# Mutations at the interface of an antibody Fv with an Lrp/AsnC ligand binding domain

The starting design was an antibody Fv directed at an Lrp/AsnC ligand binding domain-containing protein from Rhodobacterales. All structures and binding outcomes below were computed, and none was measured in an assay.

Target sequence: MSTCVFIQIRCKPGTTYRVAEEIALRELHSELYSTSGDFDLLMKVYIPGGEDVGKYINDRLLDIDGIERSLTTMTYKVF

Starting design: VH: DVQLQESGPSLVKPSQTLSLTCSVTGDSVSIRGWSWIRKFPGNRLEYMGYVASTGNIRYNPSLKSRISITRDTSKNQYYLDLNSVTTEDTATYYCANFDGKYWGQGTLVTVSA VL: DIVLTQSPATLSVTPGNSVSLSCRASQSVGYFFHWYQQKSHESPRLLIKAISERVSGIPSRFSGSGSGTDFTLSINSVETEDFGMYFCQQRSILSNTFGGGTKLEIK

Residues are numbered sequentially along each chain, without an antibody numbering scheme. Those marked heavy or light belong to the Fv.

The light chain sat along a target helix, with light Y31 against target R18, light F32 against target E21, E22 and L25, and light I93 against target A24. Light E53 and K49 formed salt bridges with target R18 and D65, respectively. Heavy F98 lay on target L25 and R26, and heavy Y50 and R58 engaged E27 in the following target loop. Heavy S30, I31 and R32 met the stretch holding target D59, R60 and D63.

Each trial was made from and compared with the baseline, the best design up to that point.

## Trial 1: heavy Y50Q, heavy S53Y and light Y31R

Set against the baseline, the variant with heavy Y50Q, heavy S53Y and light Y31R had far inferior predicted binding. It could not be placed reliably on the target. Heavy Y50 had hydrogen-bonded to target E27 and the L25 backbone, light Y31 had rested on target R18, and heavy S53 had made little contact. An arginine facing target R18 may have been repelled, but the three mutations could not be separated.

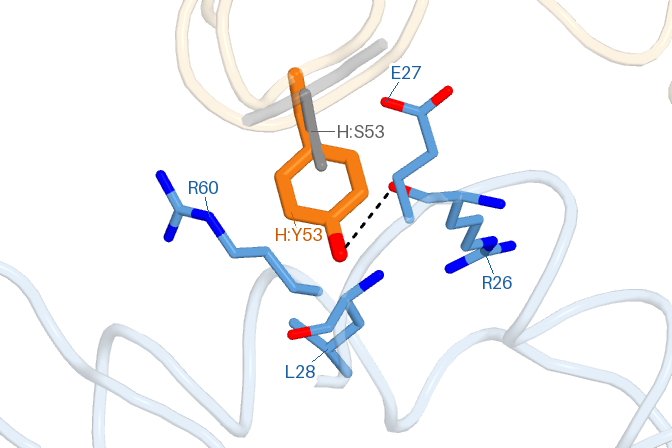
Heavy S53Y near target R26, E27, L28 and R60, with the old side chain gray, the new one orange and target residues blue. Throughout, dashed lines are the polar contacts of just the one model drawn; some don't hold up in repeat predictions, and the text doesn't count them.

## Trial 2: heavy S30H, light Y31R and light F32W

Heavy S30H, light Y31R and light F32W gave a large predicted loss of affinity. No dependable complex emerged. Heavy S30 had bonded to target R60 through a backbone hydrogen bond, and the two light-chain rings had covered the target helix. Tryptophan may have crowded that surface, although light Y31R, shared with trial 1, was also a suspect.

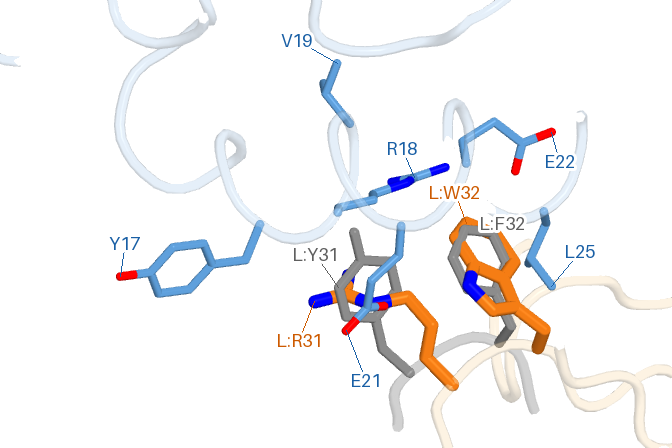
Light F32W and Y31R beside target Y17, R18, V19, E21, E22 and L25.

## Trial 3: heavy Y50V and heavy R58F

Heavy Y50V with heavy R58F appeared to diminish predicted affinity sharply. The binding pose became uncertain. Both original side chains had engaged target E27, the tyrosine by a hydrogen bond and the arginine by a salt bridge. Valine and phenylalanine can supply neither, which probably left the carboxylate without a polar partner.

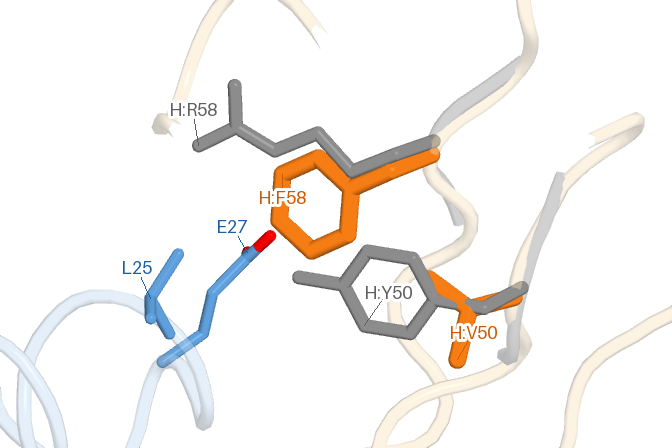
Heavy R58F and Y50V near target L25 and E27, with the variant superimposed on the baseline pose.

## Trial 4: heavy S53Y

In the computational screen, heavy S53Y alone was predicted to strengthen binding, and it entered the baseline. Serine had only grazed target R26, L28 and R60. Tyrosine packed against both arginines and added a backbone hydrogen bond with target R60. An aromatic ring suits the long chains and flat ends of arginines, so it probably filled underused space. Heavy T54 also gained contact with target L28, and light Y31 with target E21. This pointed to the other mutations as the trouble in trial 1.

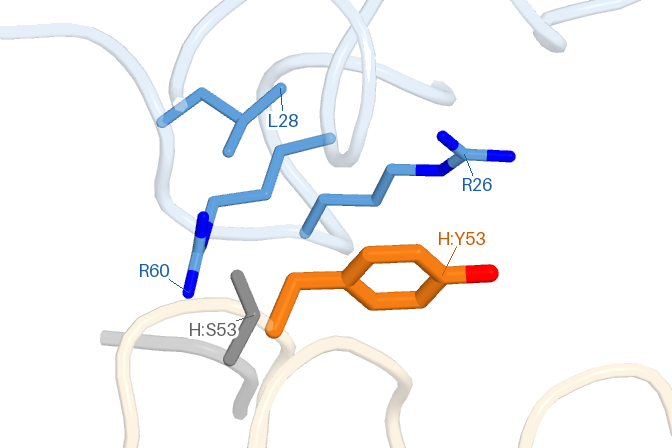
Heavy S53Y among target R26, L28 and R60.

## Trial 5: heavy R32L

The heavy R32L variant was predicted to lose much of its affinity. The arginine had formed a salt bridge with target D63 and a hydrogen bond to the target D59 backbone. Leucine offers neither charge nor a side-chain donor, and no reliable pose remained. This single mutation suggested that the arginine anchored one edge of the interface.

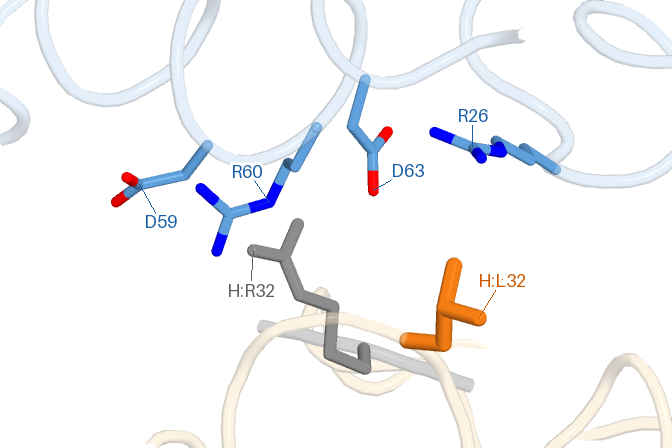
Heavy R32L near target R26, D59, R60 and D63, with the variant overlaid on the baseline pose.

## Trial 6: heavy A52G, heavy Y53S and heavy T54S

With heavy A52G, Y53S and T54S, the Fv was expected to grip the target far more loosely than the baseline did. Its position on the target was unresolved. The original residues had packed against target E27, the R26 and R60 pair, and L28, respectively. Shrinking all three probably stripped surface from CDR-H2, and glycine may have made the loop more flexible.

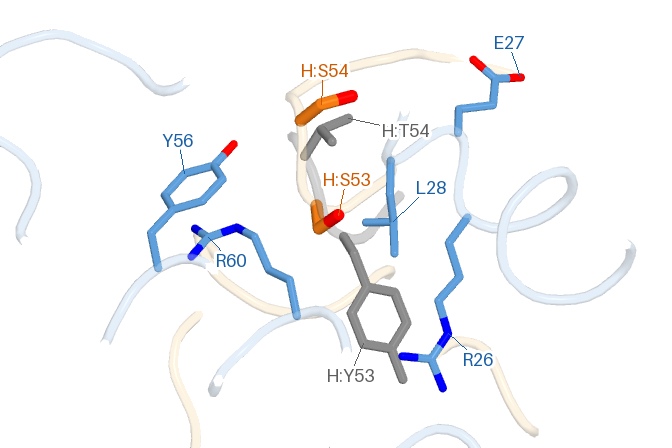
Heavy Y53S and T54S beside target R26, E27, L28, Y56 and R60.

## Trial 7: heavy T54Y

The heavy T54Y variant was far inferior to the baseline in modelled binding. Threonine had fitted against target L28, whereas tyrosine yielded no trustworthy pose. The likely explanation was that this position lay too close to the target loop to take a ring.

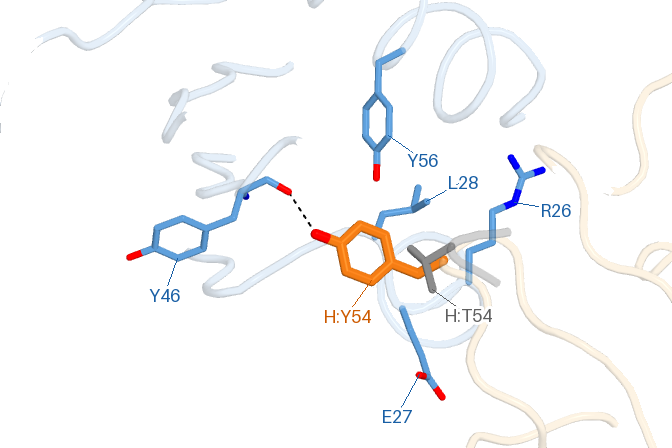
Heavy T54Y near target R26, E27, L28, Y46 and Y56.

## Trial 8: heavy Y50N, heavy R58H and light Y31E

Heavy Y50N, heavy R58H and light Y31E led to a predicted affinity loss. No well-defined pose was obtained. Heavy Y50 and R58 had both bonded to target E27, and histidine, shorter and mostly neutral, was a poor substitute in a salt bridge. Light Y31 had spanned target Y17, R18 and E21, where glutamate would lack its flat surface and might be repelled by target E21. Any of these effects could have contributed.

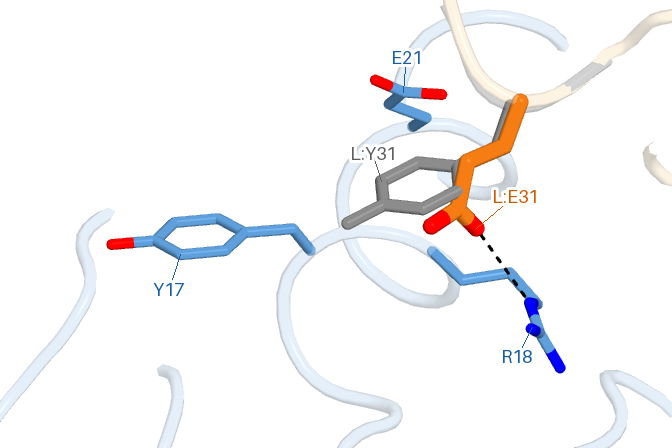
Light Y31E facing target Y17, R18 and E21.

## Trial 9: heavy Y53D, light F32L and light E53D

Heavy Y53D, light F32L and light E53D seemed to leave predicted affinity intact, and the baseline was retained. Heavy D53 gained a salt bridge with target R26, but gave up the tyrosine's contact with target R60 and sat near the like-charged target D63. Light L32 kept the phenylalanine's packing and added a backbone hydrogen bond with target E21. Light D53 still paired with target R18 and no longer crowded the charge of target D65. Heavy S30 and Y50 lost hydrogen bonds while new packing appeared elsewhere, so the effects may have cancelled.

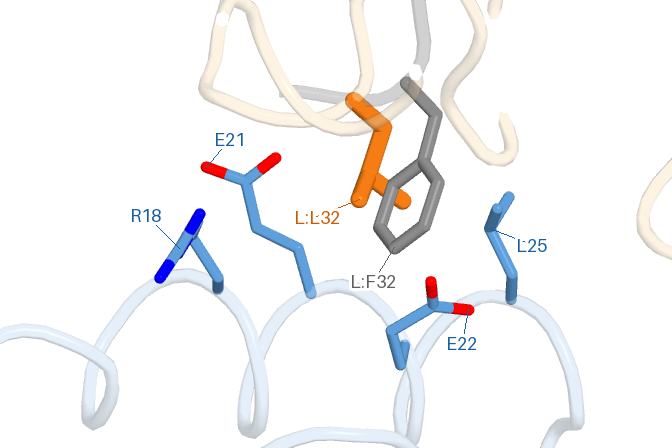
Light F32L against target R18, E21, E22 and L25.

## Trial 10: heavy Y50N and heavy T54S

Heavy Y50N with heavy T54S was predicted to strengthen binding, and both were carried forward. Heavy N50 gave up the tyrosine's hydrogen bond to target E27 and made no persistent contact. Where threonine had leaned on target L28, heavy S54 packed against target E27 and hydrogen-bonded to its backbone, while also bonding backbone to backbone with target R26. The smaller residues may have let the two loops approach more closely, although neither was tested alone. Light R91 also came to rest on target L25.

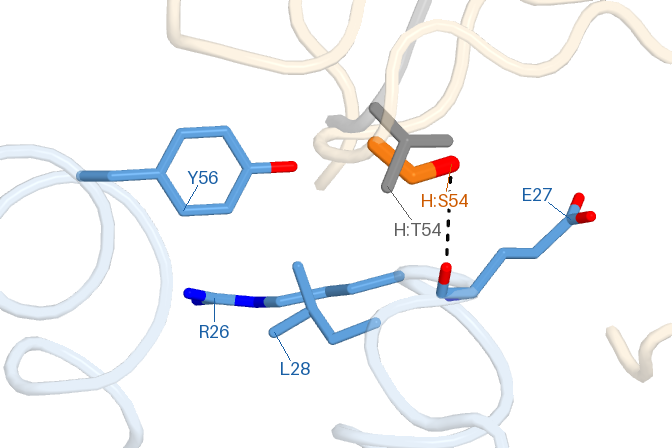
Heavy T54S beside target R26, E27, L28 and Y56.

## Trial 11: light F32R and light I93F

The variant with light F32R and I93F was expected to keep the affinity of the baseline and was not adopted. Light R32 formed a salt bridge with target E22 and still covered target E21 and L25, but left target R18. Light F93 kept only target E27, losing the isoleucine's contacts with target A24 and L25. Light Y31 shifted its contacts, and heavy R32 lost its salt bridge with target D63, which may have offset the new ion pair.

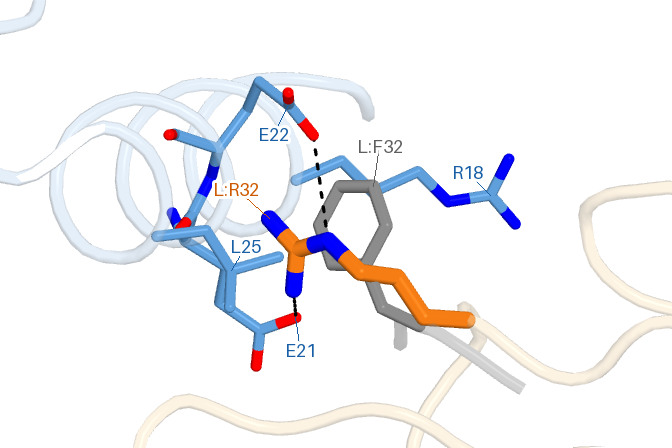
Light F32R against target R18, E21, E22 and L25.

## Trial 12: heavy Y53F, light G30N and light F32L

Once heavy Y53F, light G30N and light F32L were made, the Fv was predicted to grip the target more tightly, and this variant became the baseline. Heavy F53 stayed on target R26 and R60 and extended onto L28, although the backbone hydrogen bond with R60 disappeared. Removing the hydroxyl may have suited the nearby leucine. Light N30 packed on target E21, which glycine had scarcely reached. Light L32 preserved the helix packing and again added a backbone hydrogen bond with target E21. The gain could not be assigned to one mutation.

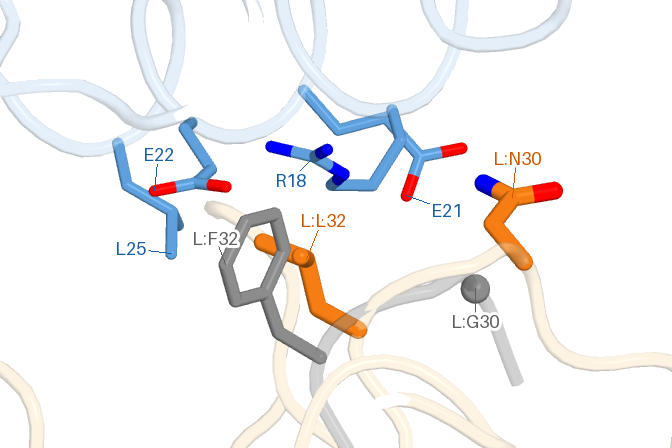
Light F32L and G30N alongside target R18, E21, E22 and L25.

## Trial 13: light Y31R and light S92Y

Compared with the baseline, light Y31R with S92Y showed far inferior computed binding. The variant had no convincing pose. Light Y31 had covered target Y17, R18 and E21, whereas light S92 had only brushed target L25. Every variant lacking light Y31 had now fared poorly, suggesting that its ring mattered, though it was never replaced alone.

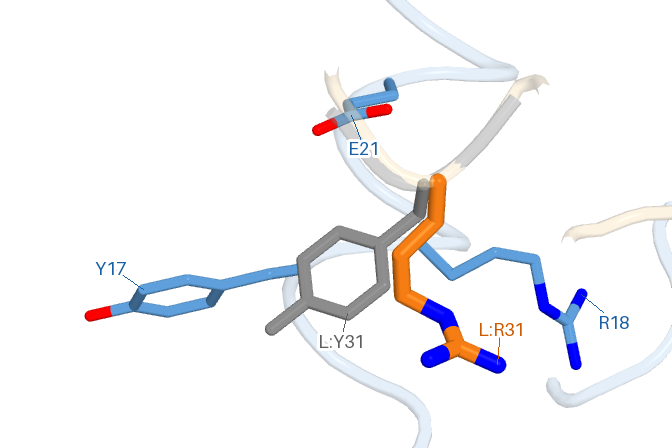
Light Y31R near target Y17, R18 and E21, with the variant superimposed on the baseline pose.

## Trial 14: heavy F98W and light N30G

Heavy F98W with light N30G produced a predicted affinity gain, and both were kept. Heavy F98 had packed against target L25, while tryptophan only skimmed target R26 and D63. Restoring light G30 removed most of the contact with target E21 at that position. Heavy R58 gained packing on target E27, and light L32 lost it on target R18. These contacts did not explain the improvement.

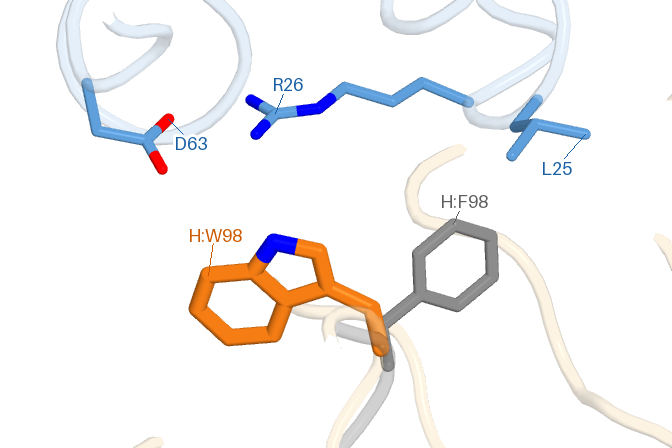
Heavy F98W near target L25, R26 and D63.

## Trial 15: heavy S54A and light S92Y

Heavy S54A with light S92Y appeared to reduce predicted affinity severely. Alanine lost the serine's hydrogen bonds to the target R26 and E27 backbone and hardly touched the loop. Light Y92 found no lasting contact. Packing on target E22, E27 and L28 also receded, although backbone hydrogen bonds with target R60 returned. Loss of the serine hydroxyl was a plausible cause, but light S92Y had also featured in trial 13 and could have shared responsibility.

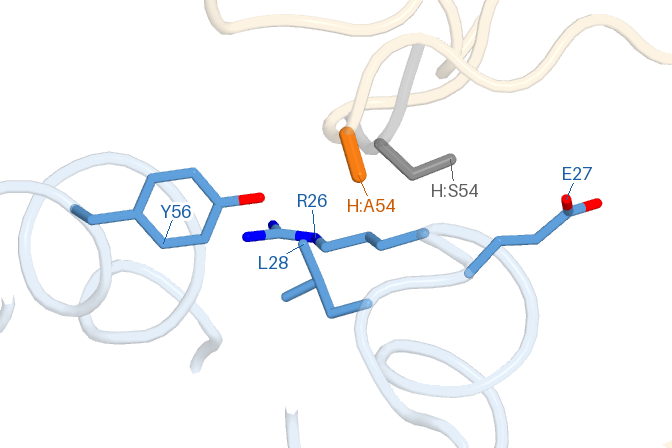
Heavy S54A beside target R26, E27, L28 and Y56.

## Trial 16: light E53S

Light E53S was predicted to leave binding unchanged, and the baseline stood. Serine gave up the salt bridge with target R18 but also removed a negative charge near target D65. The attraction and repulsion may have roughly balanced.

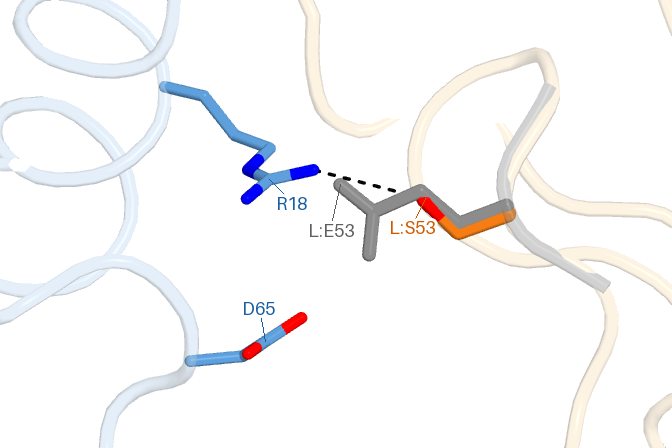
Light E53S near target R18 and D65.

## The final design and the target's preferences

The best design came from trial 14 and carried heavy Y50N, S53F, T54S and F98W with light F32L. Its predicted binding was far better than that of the starting design, and its interface was modelled with confidence.

Final design: VH: DVQLQESGPSLVKPSQTLSLTCSVTGDSVSIRGWSWIRKFPGNRLEYMGNVAFSGNIRYNPSLKSRISITRDTSKNQYYLDLNSVTTEDTATYYCANWDGKYWGQGTLVTVSA VL: DIVLTQSPATLSVTPGNSVSLSCRASQSVGYLFHWYQQKSHESPRLLIKAISERVSGIPSRFSGSGSGTDFTLSINSVETEDFGMYFCQQRSILSNTFGGGTKLEIK

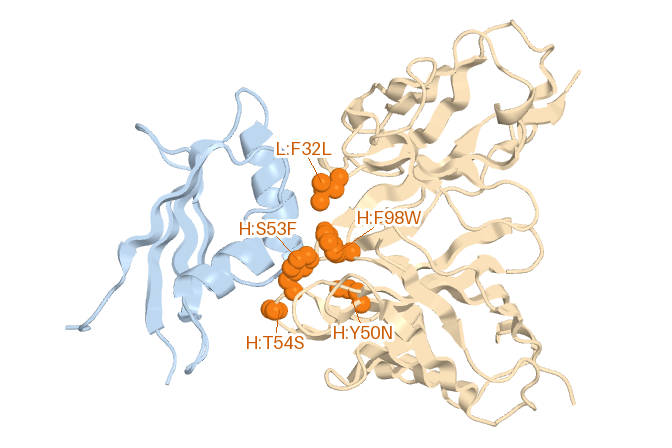
The whole final complex, with the target pale blue, the Fv pale orange and side chains that differ from the start as orange spheres.

The predictions favored a close fit of CDR-H2 to the target loop: an aromatic ring at heavy 53 against target R26, L28 and R60, and a small hydroxyl-bearing residue, preferably serine, at heavy 54. They favored arginine at heavy 32 for target D59 and D63, and polar partners for target E27, supplied by heavy R58 and N56. Along the helix, they favored tyrosine at light 31 over target Y17, R18 and E21, with leucine at light 32 covering target E21, E22 and L25. Light 53 did not need its charge, and heavy 50 did not need to touch the target.

The predictions argued most directly against leucine at heavy 32 and a bulky ring at heavy 54. On evidence from combined mutations, they also disfavored a charge at light 31, tyrosine at light 92, removal of heavy R58, and shrinking heavy 52 to 54 together. Variants that added a salt bridge while giving up other contacts brought no predicted gain.